Biochemist: The target is the probable leucine-rich repeat receptor-like serine/threonine-protein kinase At3g14840.

Target sequence: MTALTSLSIATNSFSGPIPKELGNLKELTMLAFGSNNFSGTLPPELGNLVKLKELYMDSCRFSGEIPSTFAKLTNMQLL

Starting nanobody: QVQLQESGGGLVQAGGSLRLSCAVSGIIISDNVLYWYRQAPGKQRELVAIILEHDFTMYADSAKGRFTISRDNTKNTVYLQMDNLKPEDTAVYYCNAESGSEHYWGQGTQVTVSS

Predicted complex (target, then binder):
Amino acid sequence: MTALTSLSIATNSFSGPIPKELGNLKELTMLAFGSNNFSGTLPPELGNLVKLKELYMDSCRFSGEIPSTFAKLTNMQLL
Amino acid sequence: QVQLQESGGGLVQAGGSLRLSCAVSGIIISDNVLYWYRQAPGKQRELVAIILEHDFTMYADSAKGRFTISRDNTKNTVYLQMDNLKPEDTAVYYCNAESGSEHYWGQGTQVTVSS
């Protein structure tokens, strides 16, 4: 069994906050949830995705600041 | 070879319930991502529900609170429990499994909700 390294749920009709449990997918190198109705603040738990290289979060309804835990994501490109 | 077979669709009155099943062969579903999509007439296919590793689930807004994705790893089968059905839920429902970089689709099962 291999752990998930890439997840895209972009361009759909998801709403509400990004679930903090996505921070448990520690092998992710790409995460895309843009072009949805996600709202609220980004969960600090996404900072646990230390292998993440690409995060696609455009065209949603997020508010607030990028969590300080994202400082751990030294190779990540916010897109 | 990977095969997905949906079942459990049918005609149901508004407010009713259906349980869709997706029997999967050729891959073991326990640590993979499983999806339910639907496509209504004249609309684009849309993602309805996801079950991730560790049985974490996510739902599209239209499904939240009414639909439940689950799986039985001993039967290698994914389910979509659909409650409080509405006419706008009428669609062909597809399961999809992701293994490696590949996505595998079933043939779909028709769900029709009458008013």

Structural biologist: Every structure and outcome here is a computed prediction, with no binding measurement behind it.

Biochemist: Numbering sequentially along each chain, the first step is F56→I in the binder's CDR2. What happens?

Structural biologist: It ranks better and becomes the reference, the design that further mutations are built on and compared with. Phenylalanine lies against target P19 and E21. Isoleucine keeps E21 but trades the proline for L22 and L25, while binder M58 gains contact with target F14. A branched aliphatic side chain probably fits those two leucines better than a flat ring does.

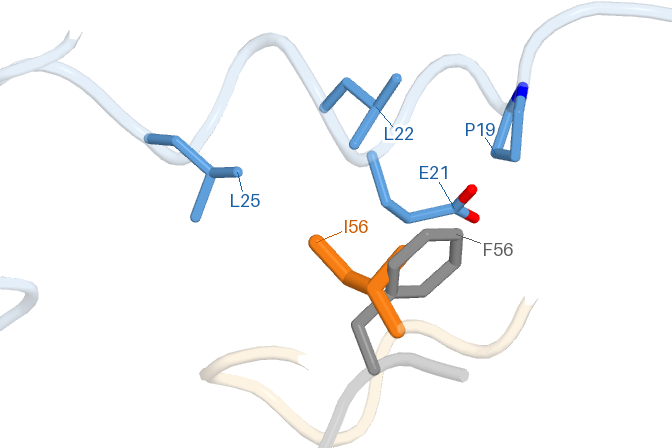
F56→I beside target P19, E21, L22 and L25, with the old side chain gray, the new one orange and target residues blue. Dashes in these pictures mark polar contacts in a single prediction; only those that persist from model to model count as bonds in the text.

Biochemist: What about S99→R in CDR3?

Structural biologist: The ranking hardly moves. Neither the small serine nor the long, positively charged arginine makes a lasting contact with the target, and the reference keeps serine.

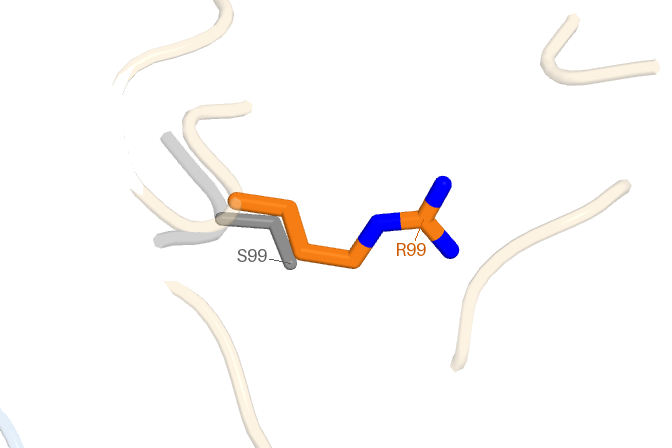
S99→R, with no target residue near enough to draw.

Biochemist: And next door, G100→R?

Structural biologist: That ranks about the same, so glycine stays. It has no stable target contact, and arginine only grazes target T2, apparently too little to matter.

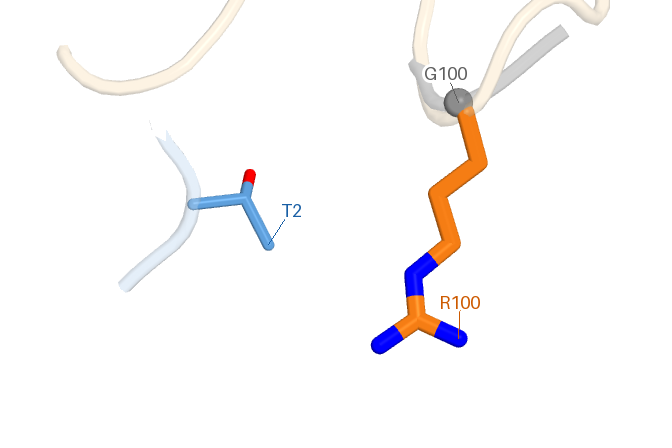
G100→R with target T2.

Biochemist: How does L34→N in CDR1 fare?

Structural biologist: It comes out level with the reference and is set aside. A hydrophobic side chain becomes a polar amide, but neither engages the target consistently.

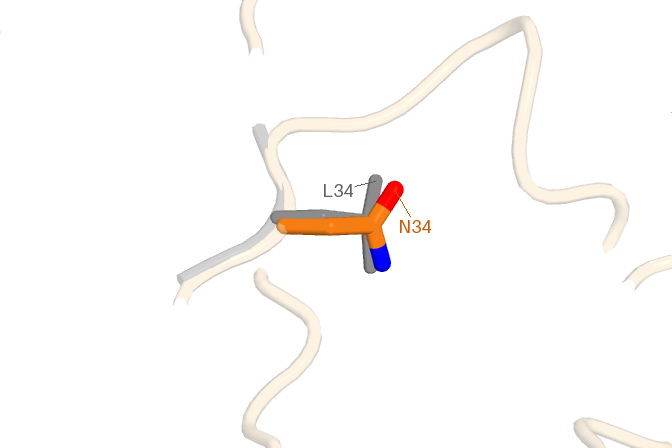
L34→N, with no target residue close by.

Biochemist: What does I56→T do?

Structural biologist: The design ranks worse, so isoleucine remains. Threonine touches target P19 and E21, giving up L22 and L25. It branches like isoleucine but is shorter and carries a hydroxyl, which likely makes it a poorer partner for leucines. Elsewhere, binder E53 loses its hydrogen bond to the backbone of target L4. Binder D61 gains one to the backbone of target S15, and binder E98 now meets target L4, but those additions evidently don't compensate.

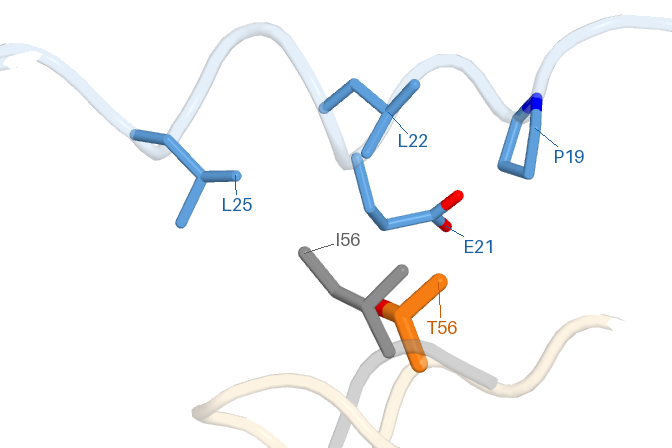
I56→T among target P19, E21, L22 and L25.

Biochemist: And I56→E?

Structural biologist: It ranks far worse and is dropped. Isoleucine rests against target E21, L22 and L25, but with glutamate the binder cannot be placed reliably, so I have no new contacts to describe. My inference is that a carboxylate is costly to bury against leucines and may also be repelled by E21.

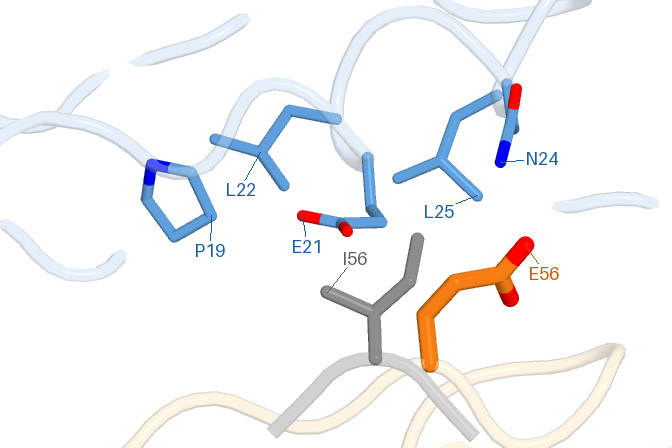
I56→E with target P19, E21, L22, N24 and L25.

Biochemist: Also in CDR2, what comes of H54→Y?

Structural biologist: There is no real change in rank, and the reference stands. Histidine only brushes target N24 and L25, whereas the larger tyrosine ring settles against both. Closer contact alone doesn't guarantee a better design.

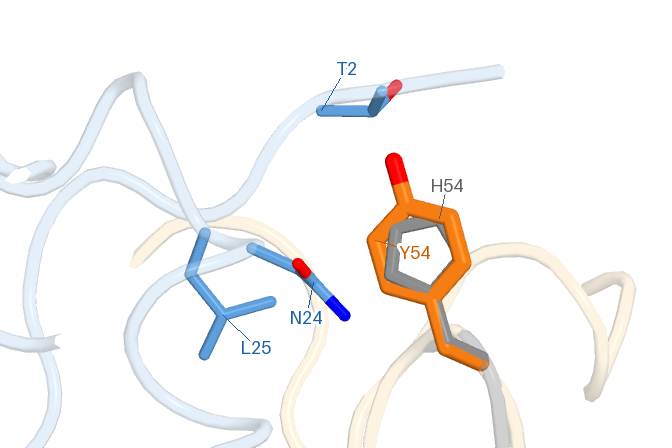
H54→Y near target T2, N24 and L25.

Biochemist: How about Y59→H?

Structural biologist: It roughly ties with the reference, so tyrosine stays. Tyrosine skims target F14 and S15, and histidine skims only F14. Contact this light probably contributes little with either ring.

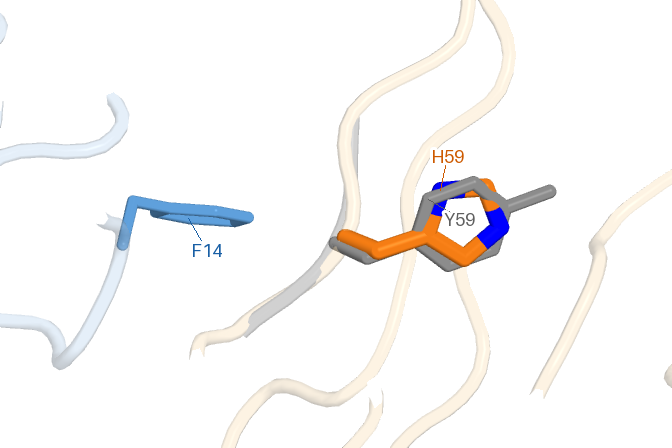
Y59→H beside target F14.

Biochemist: What happens with H54→L?

Structural biologist: This step ranks better, and L54 joins I56 in the reference. In place of histidine's glancing contacts with target N24 and L25, leucine sits against T2 and N24, while binder E53 loses its contact with target L25. Since tyrosine also meets N24 without benefit, the gain may come from leucine's shape letting it nestle against T2, which offers a methyl group.

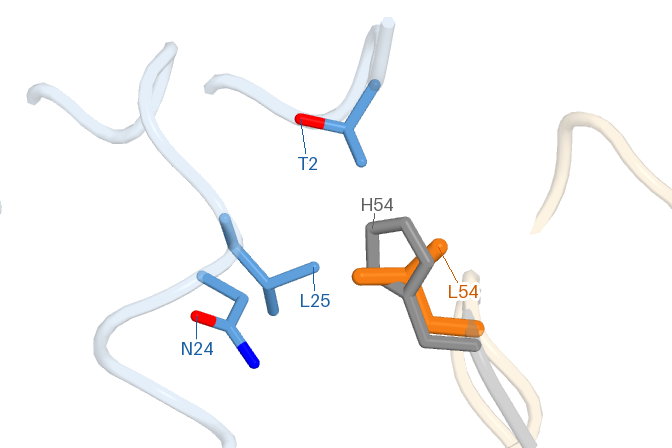
H54→L near target T2, N24 and L25.

Biochemist: And G100→R on this new reference?

Structural biologist: Again the ranking is essentially unchanged, and glycine is retained. This time neither residue holds any steady contact with the target.

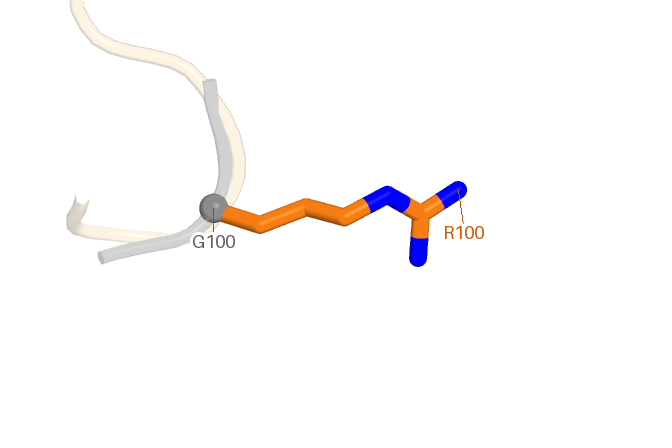
G100→R, with no target residue in drawing range.

Biochemist: What does S30→R do in CDR1?

Structural biologist: It ranks neither better nor worse and isn't kept. Serine has no regular partner on the target, and arginine finds none despite its reach.

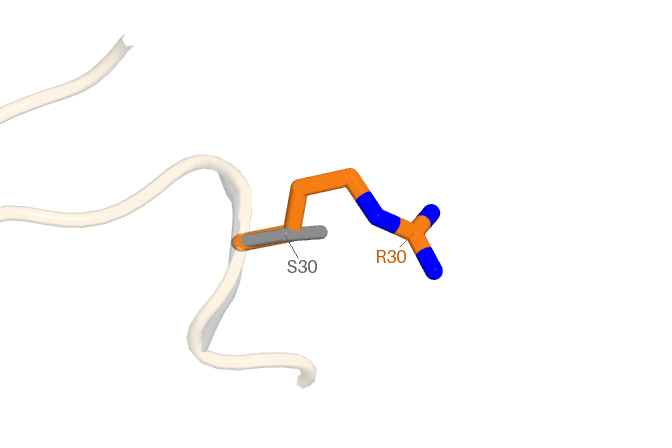
S30→R, without any nearby target residue.

Biochemist: And E102→V in CDR3?

Structural biologist: The design holds about the same rank, so glutamate stays. The mutation swaps a negative charge for a small hydrophobic group, but neither settles onto the target.

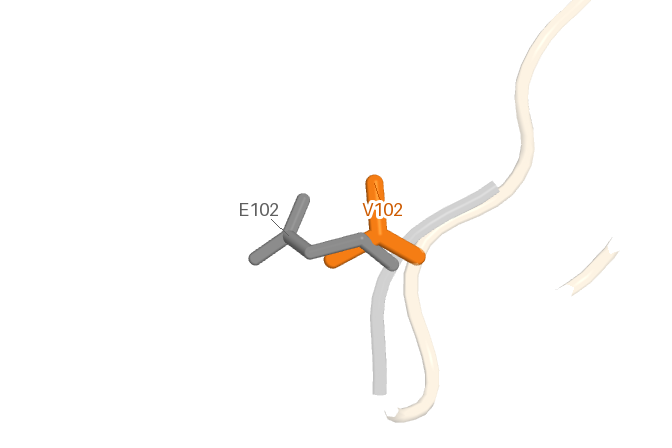
E102→V, with the target too distant to show.

Biochemist: Back in CDR2, how does M58→Y fare?

Structural biologist: Far worse than the reference, which keeps methionine. That side chain lies in a hydrophobic patch formed by target I9, P19 and F38. With tyrosine, the prediction gives no trustworthy arrangement of the complex. Plausibly a slim, flexible chain fits where a rigid ring with a hydroxyl cannot.

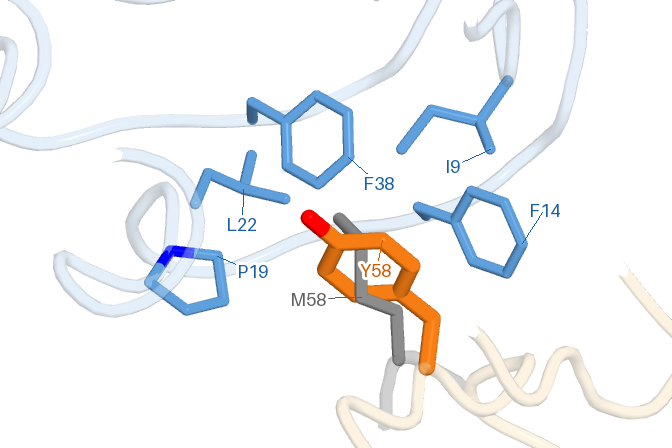
M58→Y among target I9, F14, P19, L22 and F38.

Biochemist: What about I56→H?

Structural biologist: That ranks far worse too, and isoleucine stays. The binder's placement becomes too uncertain to say what replaces the contacts with target E21, L22 and L25. The starting phenylalanine is accommodated here, so a ring alone is unlikely to be the trouble. Histidine's polarity is the likelier cause, in line with threonine and glutamate.

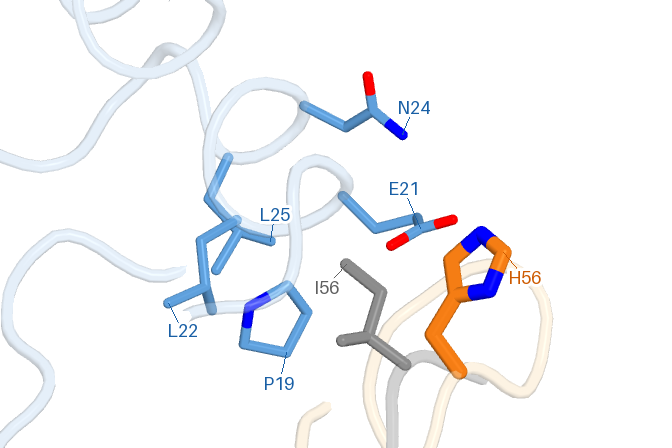
I56→H with target P19, E21, L22, N24 and L25.

Biochemist: What is the effect of I29→V in CDR1?

Structural biologist: The rank barely shifts, and the mutation is left out. Valine is one carbon smaller, at a position where neither residue maintains contact with the target.

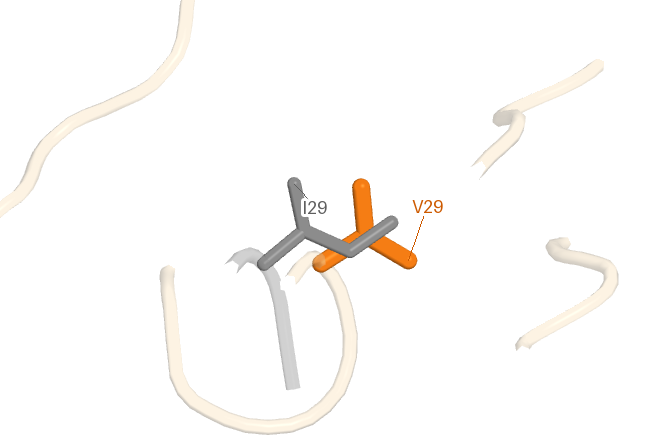
I29→V, with no neighboring target residue to draw.

Biochemist: And M58→V?

Structural biologist: It ranks worse, so methionine is kept. Valine still meets target I9 and F38 and adds F14, but loses P19. Being hydrophobic seems insufficient here: valine is probably too short to span the patch, just as tyrosine may be too bulky for it.

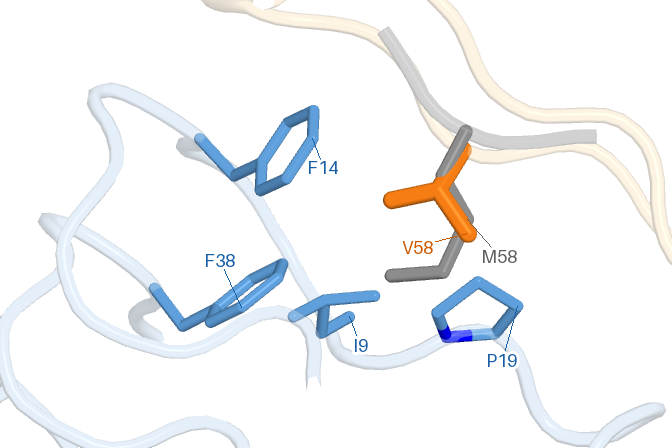
M58→V among target I9, F14, P19 and F38.

Biochemist: Which design is best overall?

Structural biologist: The one carrying F56→I and H54→L. It ranks far better than the starting nanobody, and its interface is predicted with moderate confidence.

Final sequence: QVQLQESGGGLVQAGGSLRLSCAVSGIIISDNVLYWYRQAPGKQRELVAIILELDITMYADSAKGRFTISRDNTKNTVYLQMDNLKPEDTAVYYCNAESGSEHYWGQGTQVTVSS

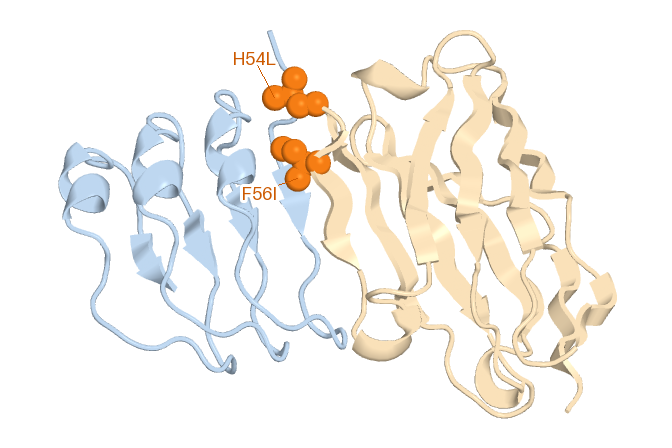
The whole final complex, with the target pale blue, the binder pale orange and the changed side chains, L54 and I56, as orange spheres.

Biochemist: So what does this target want from a binder?

Structural biologist: The predictions favor nonpolar, nonaromatic side chains at three CDR2 positions: leucine at 54 against target T2 and N24, isoleucine at 56 against E21, L22 and L25, and a long, flexible methionine at 58 across I9, P19 and F38.

Other binder residues support the modelled interface, though no step tests them. V33 rests on target L4, L52 on target L7, L47 on target N12 and F14, and A60 on target F14. Binder E53 hydrogen-bonds to the backbone of target A3 and L4, D61 to target S15 and the backbone of S13, and K64 to the backbone of target S15.

The predictions argue against polar or charged residues at 56, especially glutamate and histidine, and against either a bulky tyrosine or a short valine at 58. They are indifferent to the mutations tried in CDR1 and CDR3, where contact is faint or absent. What they favor is a well-matched hydrophobic shape where CDR2 already meets the target.